User: The target is a DUF3892 domain-containing protein from Chloroflexota, possibly just one domain of it: MLKPIFSRPKYDGVVEAVHYEDDGQVAWVRAYERRGPTWSDHVLLDRQTLINRLKKGRRFYAGDRNEFQASEFEVSSRIKLVKTKNGEAIVLGKDKAEKDDLGSLPVI

The starting binder is a nanobody: QVQLQESGGGLVQAGGSLRLSCVASGRSIADDEMVWFRQAPGKERKFVAAIVDSSTVYAESVKGRFTISRDNAKNTVHLQMNSLKPEDTAVYYCHSRPVPGPGDYWGKGTQVTVSS

Backbone model:
Amino acid sequence: MLKPIFSRPKYDGVVEAVHYEDDGQVAWVRAYERRGPTWSDHVLLDRQTLINRLKKGRRFYAGDRNEFQASEFEVSSRIKLVKTKNGEAIVLGKDKAEKDDLGSLPVI
Amino acid sequence: QVQLQESGGGLVQAGGSLRLSCVASGRSIADDEMVWFRQAPGKERKFVAAIVDSSTVYAESVKGRFTISRDNAKNTVHLQMNSLKPEDTAVYYCHSRPVPGPGDYWGKGTQVTVSS
Repeated sequence: MLKPIFSRPKYDGVVEAVHYEDDGQVAWVRAYERRGPTWSDHVLLDRQTLINRLKKGRRFYAGDRNEFQASEFEVSSRIKLVKTKNGEAIVLGKDKAEKDDLGSLPVI
Repeated sequence: QVQLQESGGGLVQAGGSLRLSCVASGRSIADDEMVWFRQAPGKERKFVAAIVDSSTVYAESVKGRFTISRDNAKNTVHLQMNSLKPEDTAVYYCHSRPVPGPGDYWGKGTQVTVSS
């Protein structure tokens, strides 16, 4: 079995901060994205781009890059997309919500 | 500590263009997350565009018309505003946030007025 060589990564993106619109929707996030065996520098993803990533099965977690452990992250809960009456909400660790809520992520 | 000074605002007719500049002093902003906000009369301050490293994001209302850019040699961030509309009328503020690090710095703003 070649698990170590062919194992899928544990996650595909890490969101470290969020900016909300006045109505409480995510306007954009500051994140890192996996680029094959490496990770990107900071990327800014607007709401629709983040939604598209999640719909394609990309796994995003709240967290921070560990500056002392080269290319490692300390991650917490999974960022999920849930259905609402009026569309979709981006949430942290929840299975139900009526509006975007990335919890305790730093607001920028 | 950083001090930010916006310039390039003014009165322009609809369809016109303006280029805003935000010059930083006191330290380098090359590694900062730089953001343009705007505030229309009687309204709350709203996000316009942001840049960190080479990554950019725009408010939907300005996508395709506005471009944020950075000139690290001049310690400056720009906002190129094309196809201006009366609803773009606002005071435009430059905002700097070190990454990583504490700090949250604002310029004093520059007025943009778009006449119809």

How does it sit?

Reply: Structures and binding effects here are all computed estimates, untested by experiment. Numbering runs sequentially along each chain, with no antibody scheme.

The binder's CDR2 lies along the target strand around Leu44, while framework residues Phe37 and Phe47 cover target His19 and Trp28. Binder Glu33, Lys46 and Lys63 form salt bridges with target Arg30, Asp22 and Asp46, respectively. CDR3 reaches target Arg30, His42 and Ile108. Each edit is made to the binder's parent sequence, meaning the best design so far.

User: Does Pro100 to Ser leave predicted binding unchanged?

Reply: No, it goes down. This CDR3 proline has no steady target contact, yet with serine the binder finds no reliable pose. Proline may stiffen the loop, though the contacts cannot show that.

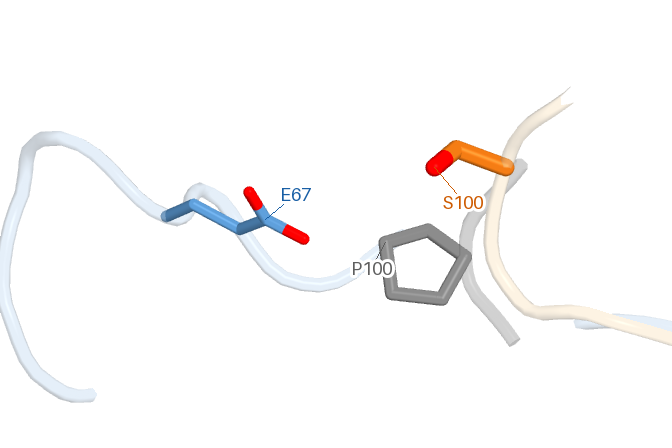
Pro100 to Ser, overlaid on the parent's pose near target Glu67, with the old side chain gray, the new one orange and target residues blue. Only one of the repeated predictions is pictured each time, with dashes for its possible hydrogen bonds; a bond that most other predictions lack is treated as absent in the text.

User: Is the Pro98 to Asp variant expected to bind worse?

Reply: Yes, worse. Pro98, also in CDR3, makes no lasting contact, but the variant's placement becomes uncertain. Lost rigidity or added charge could be responsible.

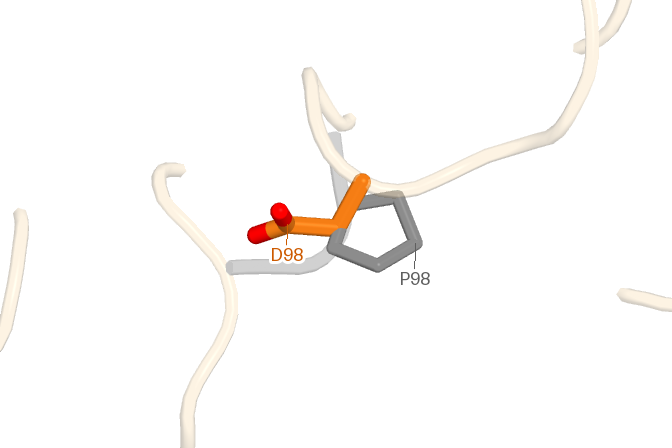
Pro98 to Asp, overlaid on the parent's pose, with no target residue close enough to draw.

User: Up, down or flat: predicted binding after Glu33 to Pro?

Reply: Flat, so the parent stays. In CDR1, Glu33 rests against target Trp28 and pairs with Arg30, whereas proline only grazes Arg30. Binder Arg97 gains a hydrogen bond to the target's Val107 backbone, while binder Glu44 and Asp53 lose contacts with Asp22 and His42. The salt bridge appears dispensable.

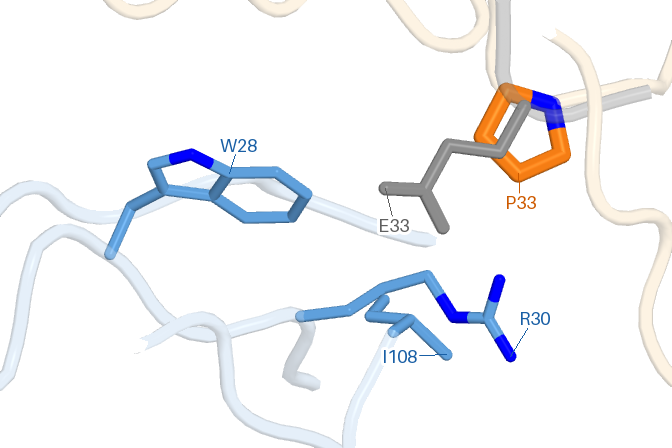
Glu33 to Pro, with target Trp28, Arg30 and Ile108.

User: Does Ser55 to Arg leave modeled binding as it is?

Reply: No, it drops. Ser55 in CDR2 sits against target Val43 and hydrogen bonds to the Leu44 backbone. With arginine, no dependable pose emerges, perhaps because a long, charged side chain fits poorly so near the strand.

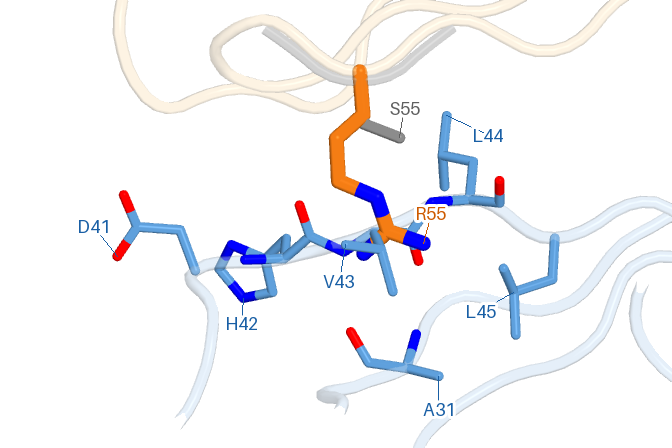
Ser55 to Arg, overlaid on the parent's pose beside target His42, Val43 and Leu44.

User: Is the Asp31 to Tyr variant predicted to bind worse?

Reply: No, far better, and it becomes the parent sequence. Neither residue at this CDR1 position touches the target consistently, so contacts do not explain the gain. An effect on loop shape or overall charge is only a guess.

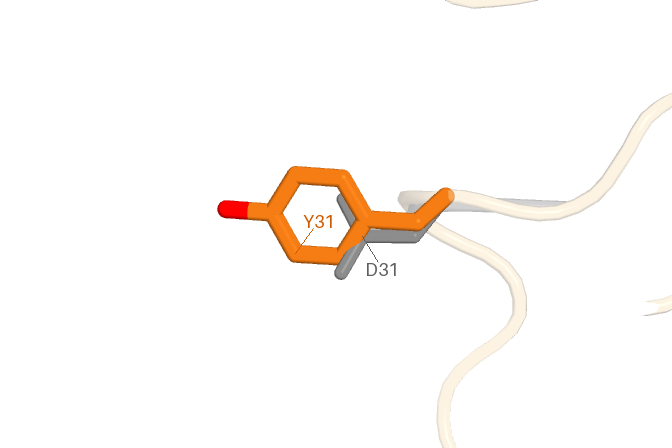
Asp31 to Tyr, with no target residue within drawing range.

User: Up, down or flat for predicted binding after Glu33 to Leu?

Reply: Up, and the edit joins Tyr31 in the parent sequence. Leucine gives up the salt bridge to target Arg30, keeps the Trp28 contact and reaches Leu44 and Ile108. Those nonpolar side chains probably suit a hydrocarbon neighbor better than a carboxylate, which is costly to pull out of water.

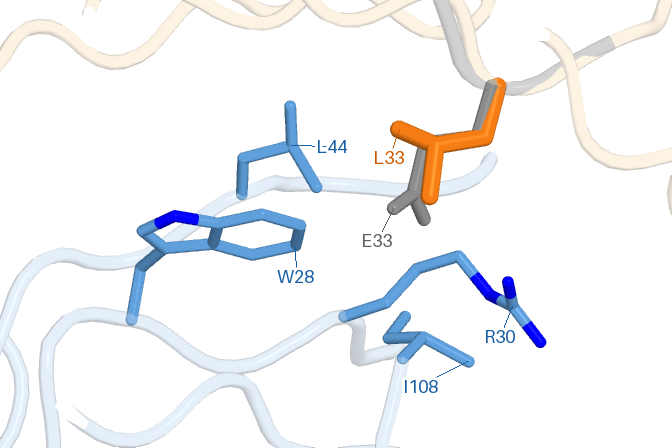
Glu33 to Leu, with target Trp28, Arg30, Leu44 and Ile108.

User: Does Ser55 to Ile leave predicted binding unchanged?

Reply: No, it falls sharply. Serine's fit against target Val43 and the Leu44 backbone gives way to an unsettled pose. Isoleucine branches close to its own backbone and may crowd the strand.

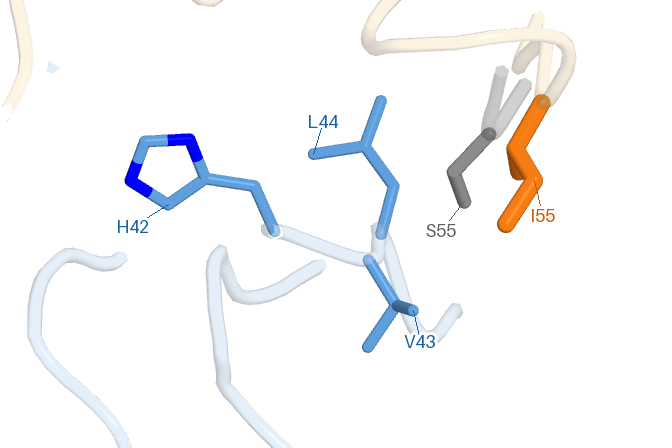
Ser55 to Ile, beside target His42, Val43 and Leu44.

User: Should we expect the Leu33 to Asp variant to bind worse?

Reply: Yes, far worse. Leucine nestles among target Trp28, Leu44 and Ile108, while aspartate yields no reliable placement. Being shorter than the original glutamate, it may bring charge into this nonpolar patch without pairing well with Arg30.

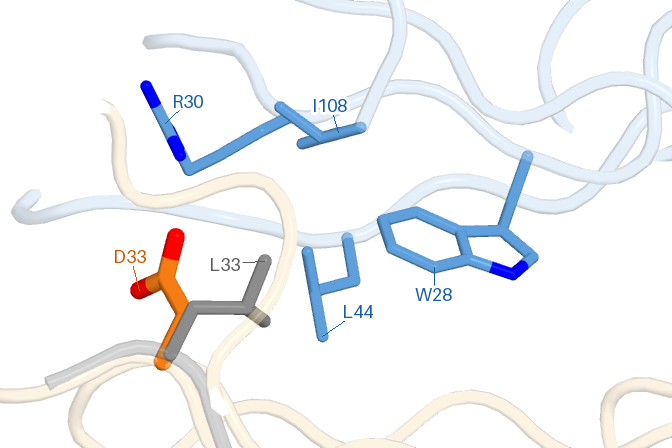
Leu33 to Asp, overlaid on the parent's pose among target Trp28, Arg30, Leu44 and Ile108.

User: Up, down or flat: predicted binding after Pro100 to Ser on the current parent?

Reply: Flat, and the edit is not kept. Neither residue holds a target contact. The same edit hurt the starting design, so the parent with Tyr31 and Leu33 may be more tolerant. An edit's effect can depend on its background.

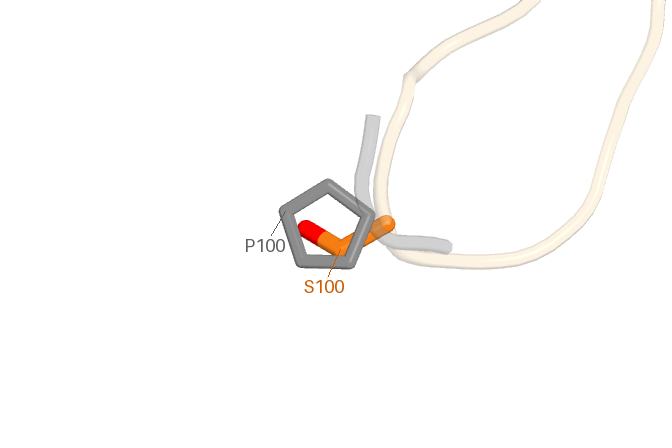
Pro100 to Ser, with no target residue near enough to show.

User: Does Asp53 to Ser leave computed binding unchanged?

Reply: Yes, about unchanged. Asp53 in CDR2 hydrogen bonds to target His42, including its backbone, but lies against the like-charged Asp41. Serine loses the His42 bonds and bonds to Asp41 instead. That new bond and the relief from repulsion may offset the loss.

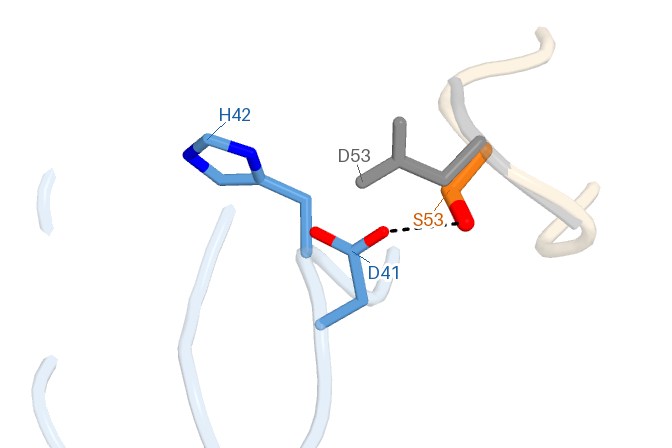
Asp53 to Ser, with target Asp41 and His42.

User: Is the Pro102 to Ser variant predicted to bind worse?

Reply: Yes, worse. Neither residue contacts the target steadily, but CDR3 seems to rearrange. Binder Val99 leaves target Arg30 and His42, while Pro100 meets Glu16, Ala17 and Arg30. Binder Asp53 also loses a hydrogen bond to His42. Pro102 may therefore help position its neighbors.

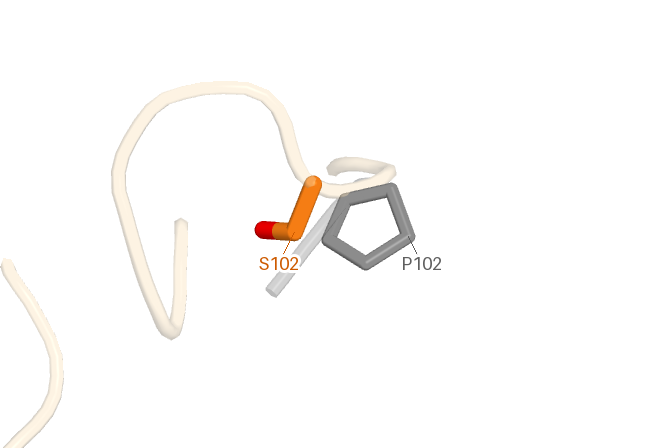
Pro102 to Ser, with no target residue close enough to draw.

User: Up, down or flat: modeled binding after Ser55 to Pro?

Reply: Far down. The model cannot settle on a pose to replace the one with serine against target Val43 and Leu44. Proline is compact, but it restricts the backbone and has no hydrogen bond donor, either of which could spoil the fit.

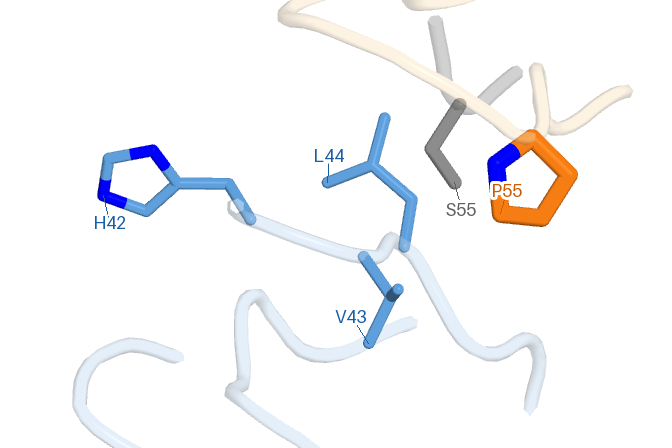
Ser55 to Pro, overlaid on the parent's pose beside target His42, Val43 and Leu44.

User: Does Ser55 to Asp leave predicted binding where it is?

Reply: No, it drops steeply, again without a trustworthy pose. Serine bonds to the target's Leu44 backbone, and aspartate may put a poorly solvated charge there. Being fairly small and polar is apparently not enough.

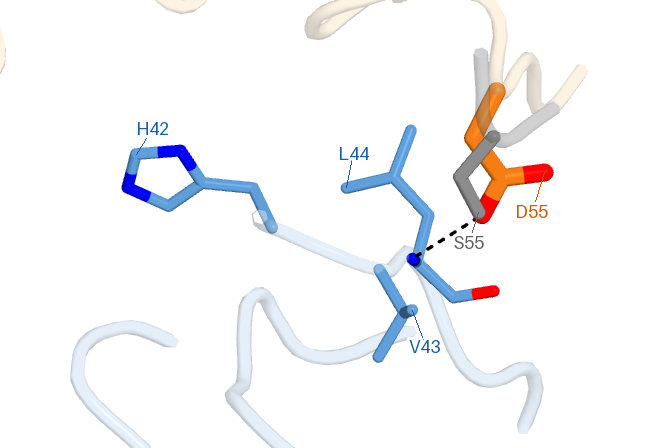
Ser55 to Asp, beside target His42, Val43 and Leu44.

User: Is the Ser55 to Leu variant expected to bind worse?

Reply: Yes, far worse. Leucine touches target His42 and Leu44, but the Val43 contact and backbone hydrogen bond disappear, and the pose shifts. Binder Leu33 leaves target Leu44 and Ile108, Phe37 leaves His19, and binder Glu44 bonds to the backbone of the like-charged target Asp23. Making room for leucine seems to cost packing elsewhere.

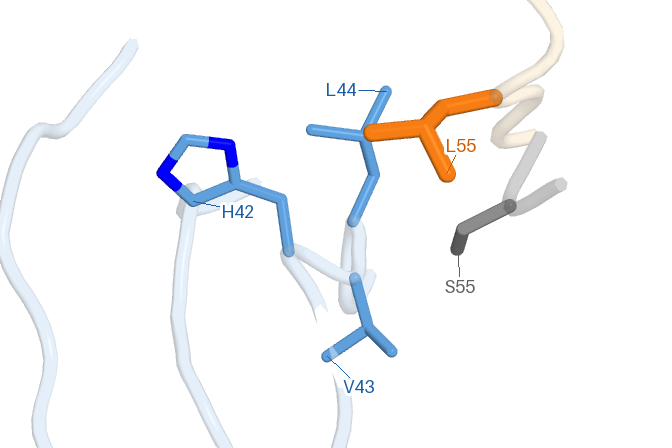
Ser55 to Leu, beside target His42, Val43 and Leu44.

User: Up, down or flat: predicted binding after Leu33 to Gly?

Reply: Down. Without a side chain, the position loses its hold on target Trp28, Leu44 and Ile108. The penalty is smaller than with aspartate, suggesting that an empty space here costs less than a misplaced charge.

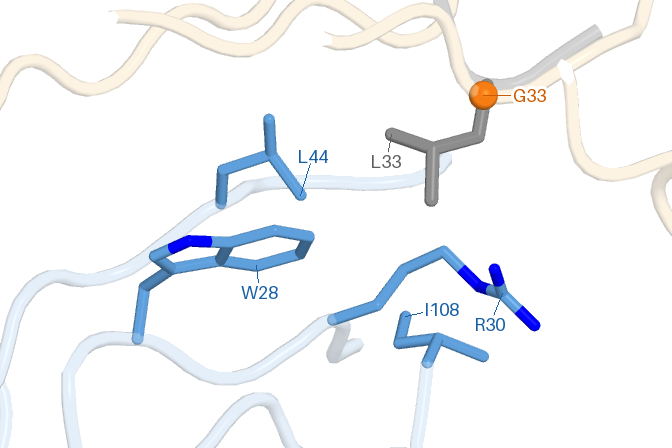
Leu33 to Gly, with target Trp28, Arg30, Leu44 and Ile108.

User: Does Asp53 to Ala leave predicted binding unchanged?

Reply: Yes, essentially, so Asp53 stays. Alanine touches target Asp41 and loses the His42 hydrogen bonds. It does about as well as serine without bonding to Asp41, so aspartate's bonds may do little more than pay for its repulsion.

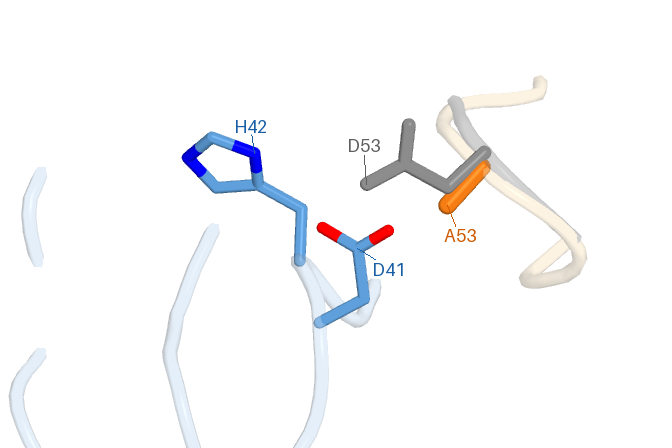
Asp53 to Ala, with target Asp41 and His42.

User: Is the Val52 to Asn variant predicted to bind worse?

Reply: Yes, far worse. Val52 in CDR2 lies against target His42 and Leu44. Asparagine keeps the Leu44 contact, and both it and binder Ser54 bond to the His42 backbone. However, binder Asp53 loses its own bond there and its packing against Asp41, and Leu33 loses Ile108. The new hydrogen bonds apparently cannot replace valine's nonpolar fit.

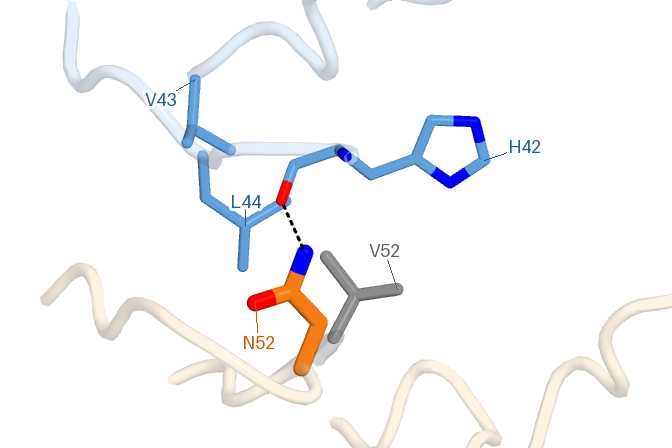
Val52 to Asn, with target His42, Val43 and Leu44.

User: Up, down or flat: computed binding after Ala50 to Pro?

Reply: Up, and this becomes the parent sequence. Ala50 in CDR2 touches only target Trp28, while proline reaches Leu44 too. Binder Phe47 also gains contact with Ala27, and Ser55 with Leu44. The ring probably fills spare nonpolar space and helps its neighbors settle.

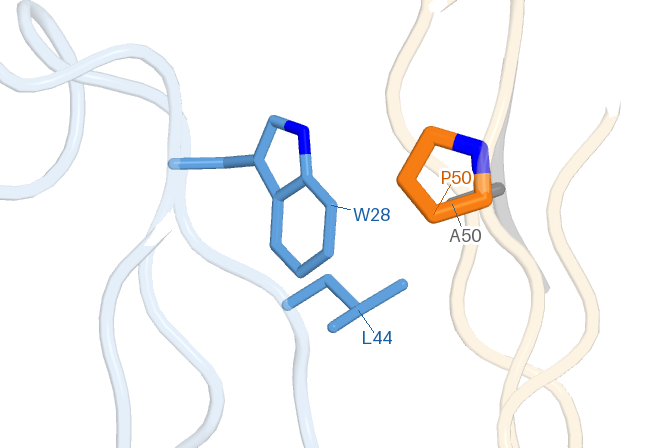
Ala50 to Pro, with target Trp28 and Leu44.

User: Does Arg97 to Asp leave predicted binding unchanged?

Reply: No, it falls a long way. Arg97 in CDR3 leans on target Ile108, which aspartate only brushes, and binder Asp53 loses a hydrogen bond to His42. Shorter reach and reversed charge may both matter, and this edit cannot separate them.

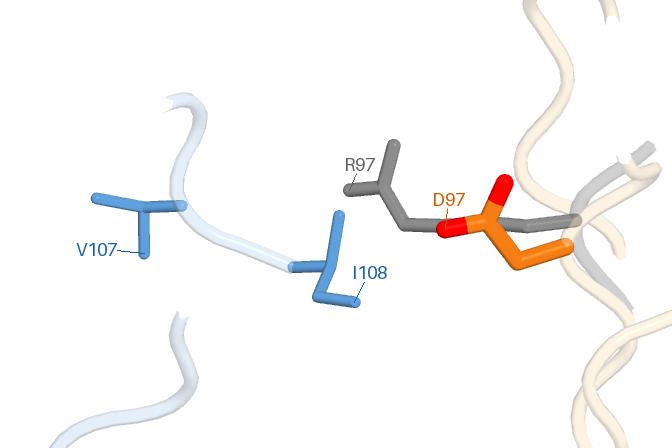
Arg97 to Asp, with target Val107 and Ile108.

User: Which design is best overall?

Reply: The one carrying Asp31 to Tyr, Glu33 to Leu and Ala50 to Pro. It has a confidently modeled interface and is predicted to bind far better than the start.

Its sequence is: QVQLQESGGGLVQAGGSLRLSCVASGRSIAYDLMVWFRQAPGKERKFVAPIVDSSTVYAESVKGRFTISRDNAKNTVHLQMNSLKPEDTAVYYCHSRPVPGPGDYWGKGTQVTVSS

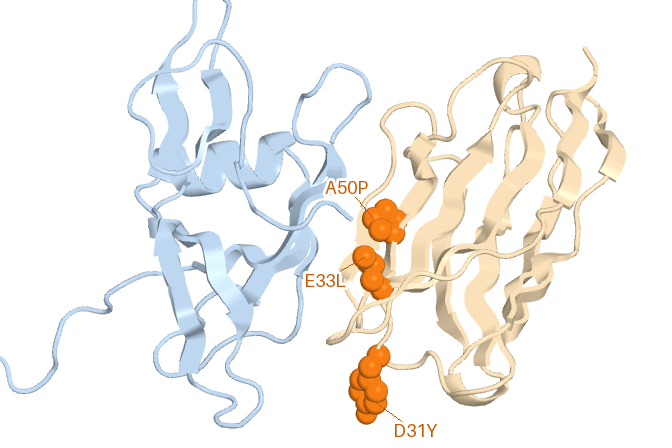
The final complex, with the target pale blue, the binder pale orange and side chains that differ from the start as orange spheres.

User: What does this target want from a binder?

Reply: The predictions favor nonpolar cover for target Trp28, Leu44 and Ile108, supplied by binder Leu33, Pro50 and Val52. They favor keeping Ser55 against the target strand and the long Arg97 against Ile108. Tyr31 is strongly favored for reasons the contacts do not reveal, while position 53 accepts aspartate, serine or alanine.

Binder Phe37, Phe47, Val57 and Val99 add packing, and Lys46 and Lys63 pair with target Asp22 and Asp46, though no edit probes these positions.

The predictions argue against aspartate or glycine at 33, asparagine at 52, aspartate at 97, and bulk, charge or proline at 55. They also favor keeping the CDR3 prolines, particularly Pro98 and Pro102, which seem to matter without steadily touching the target.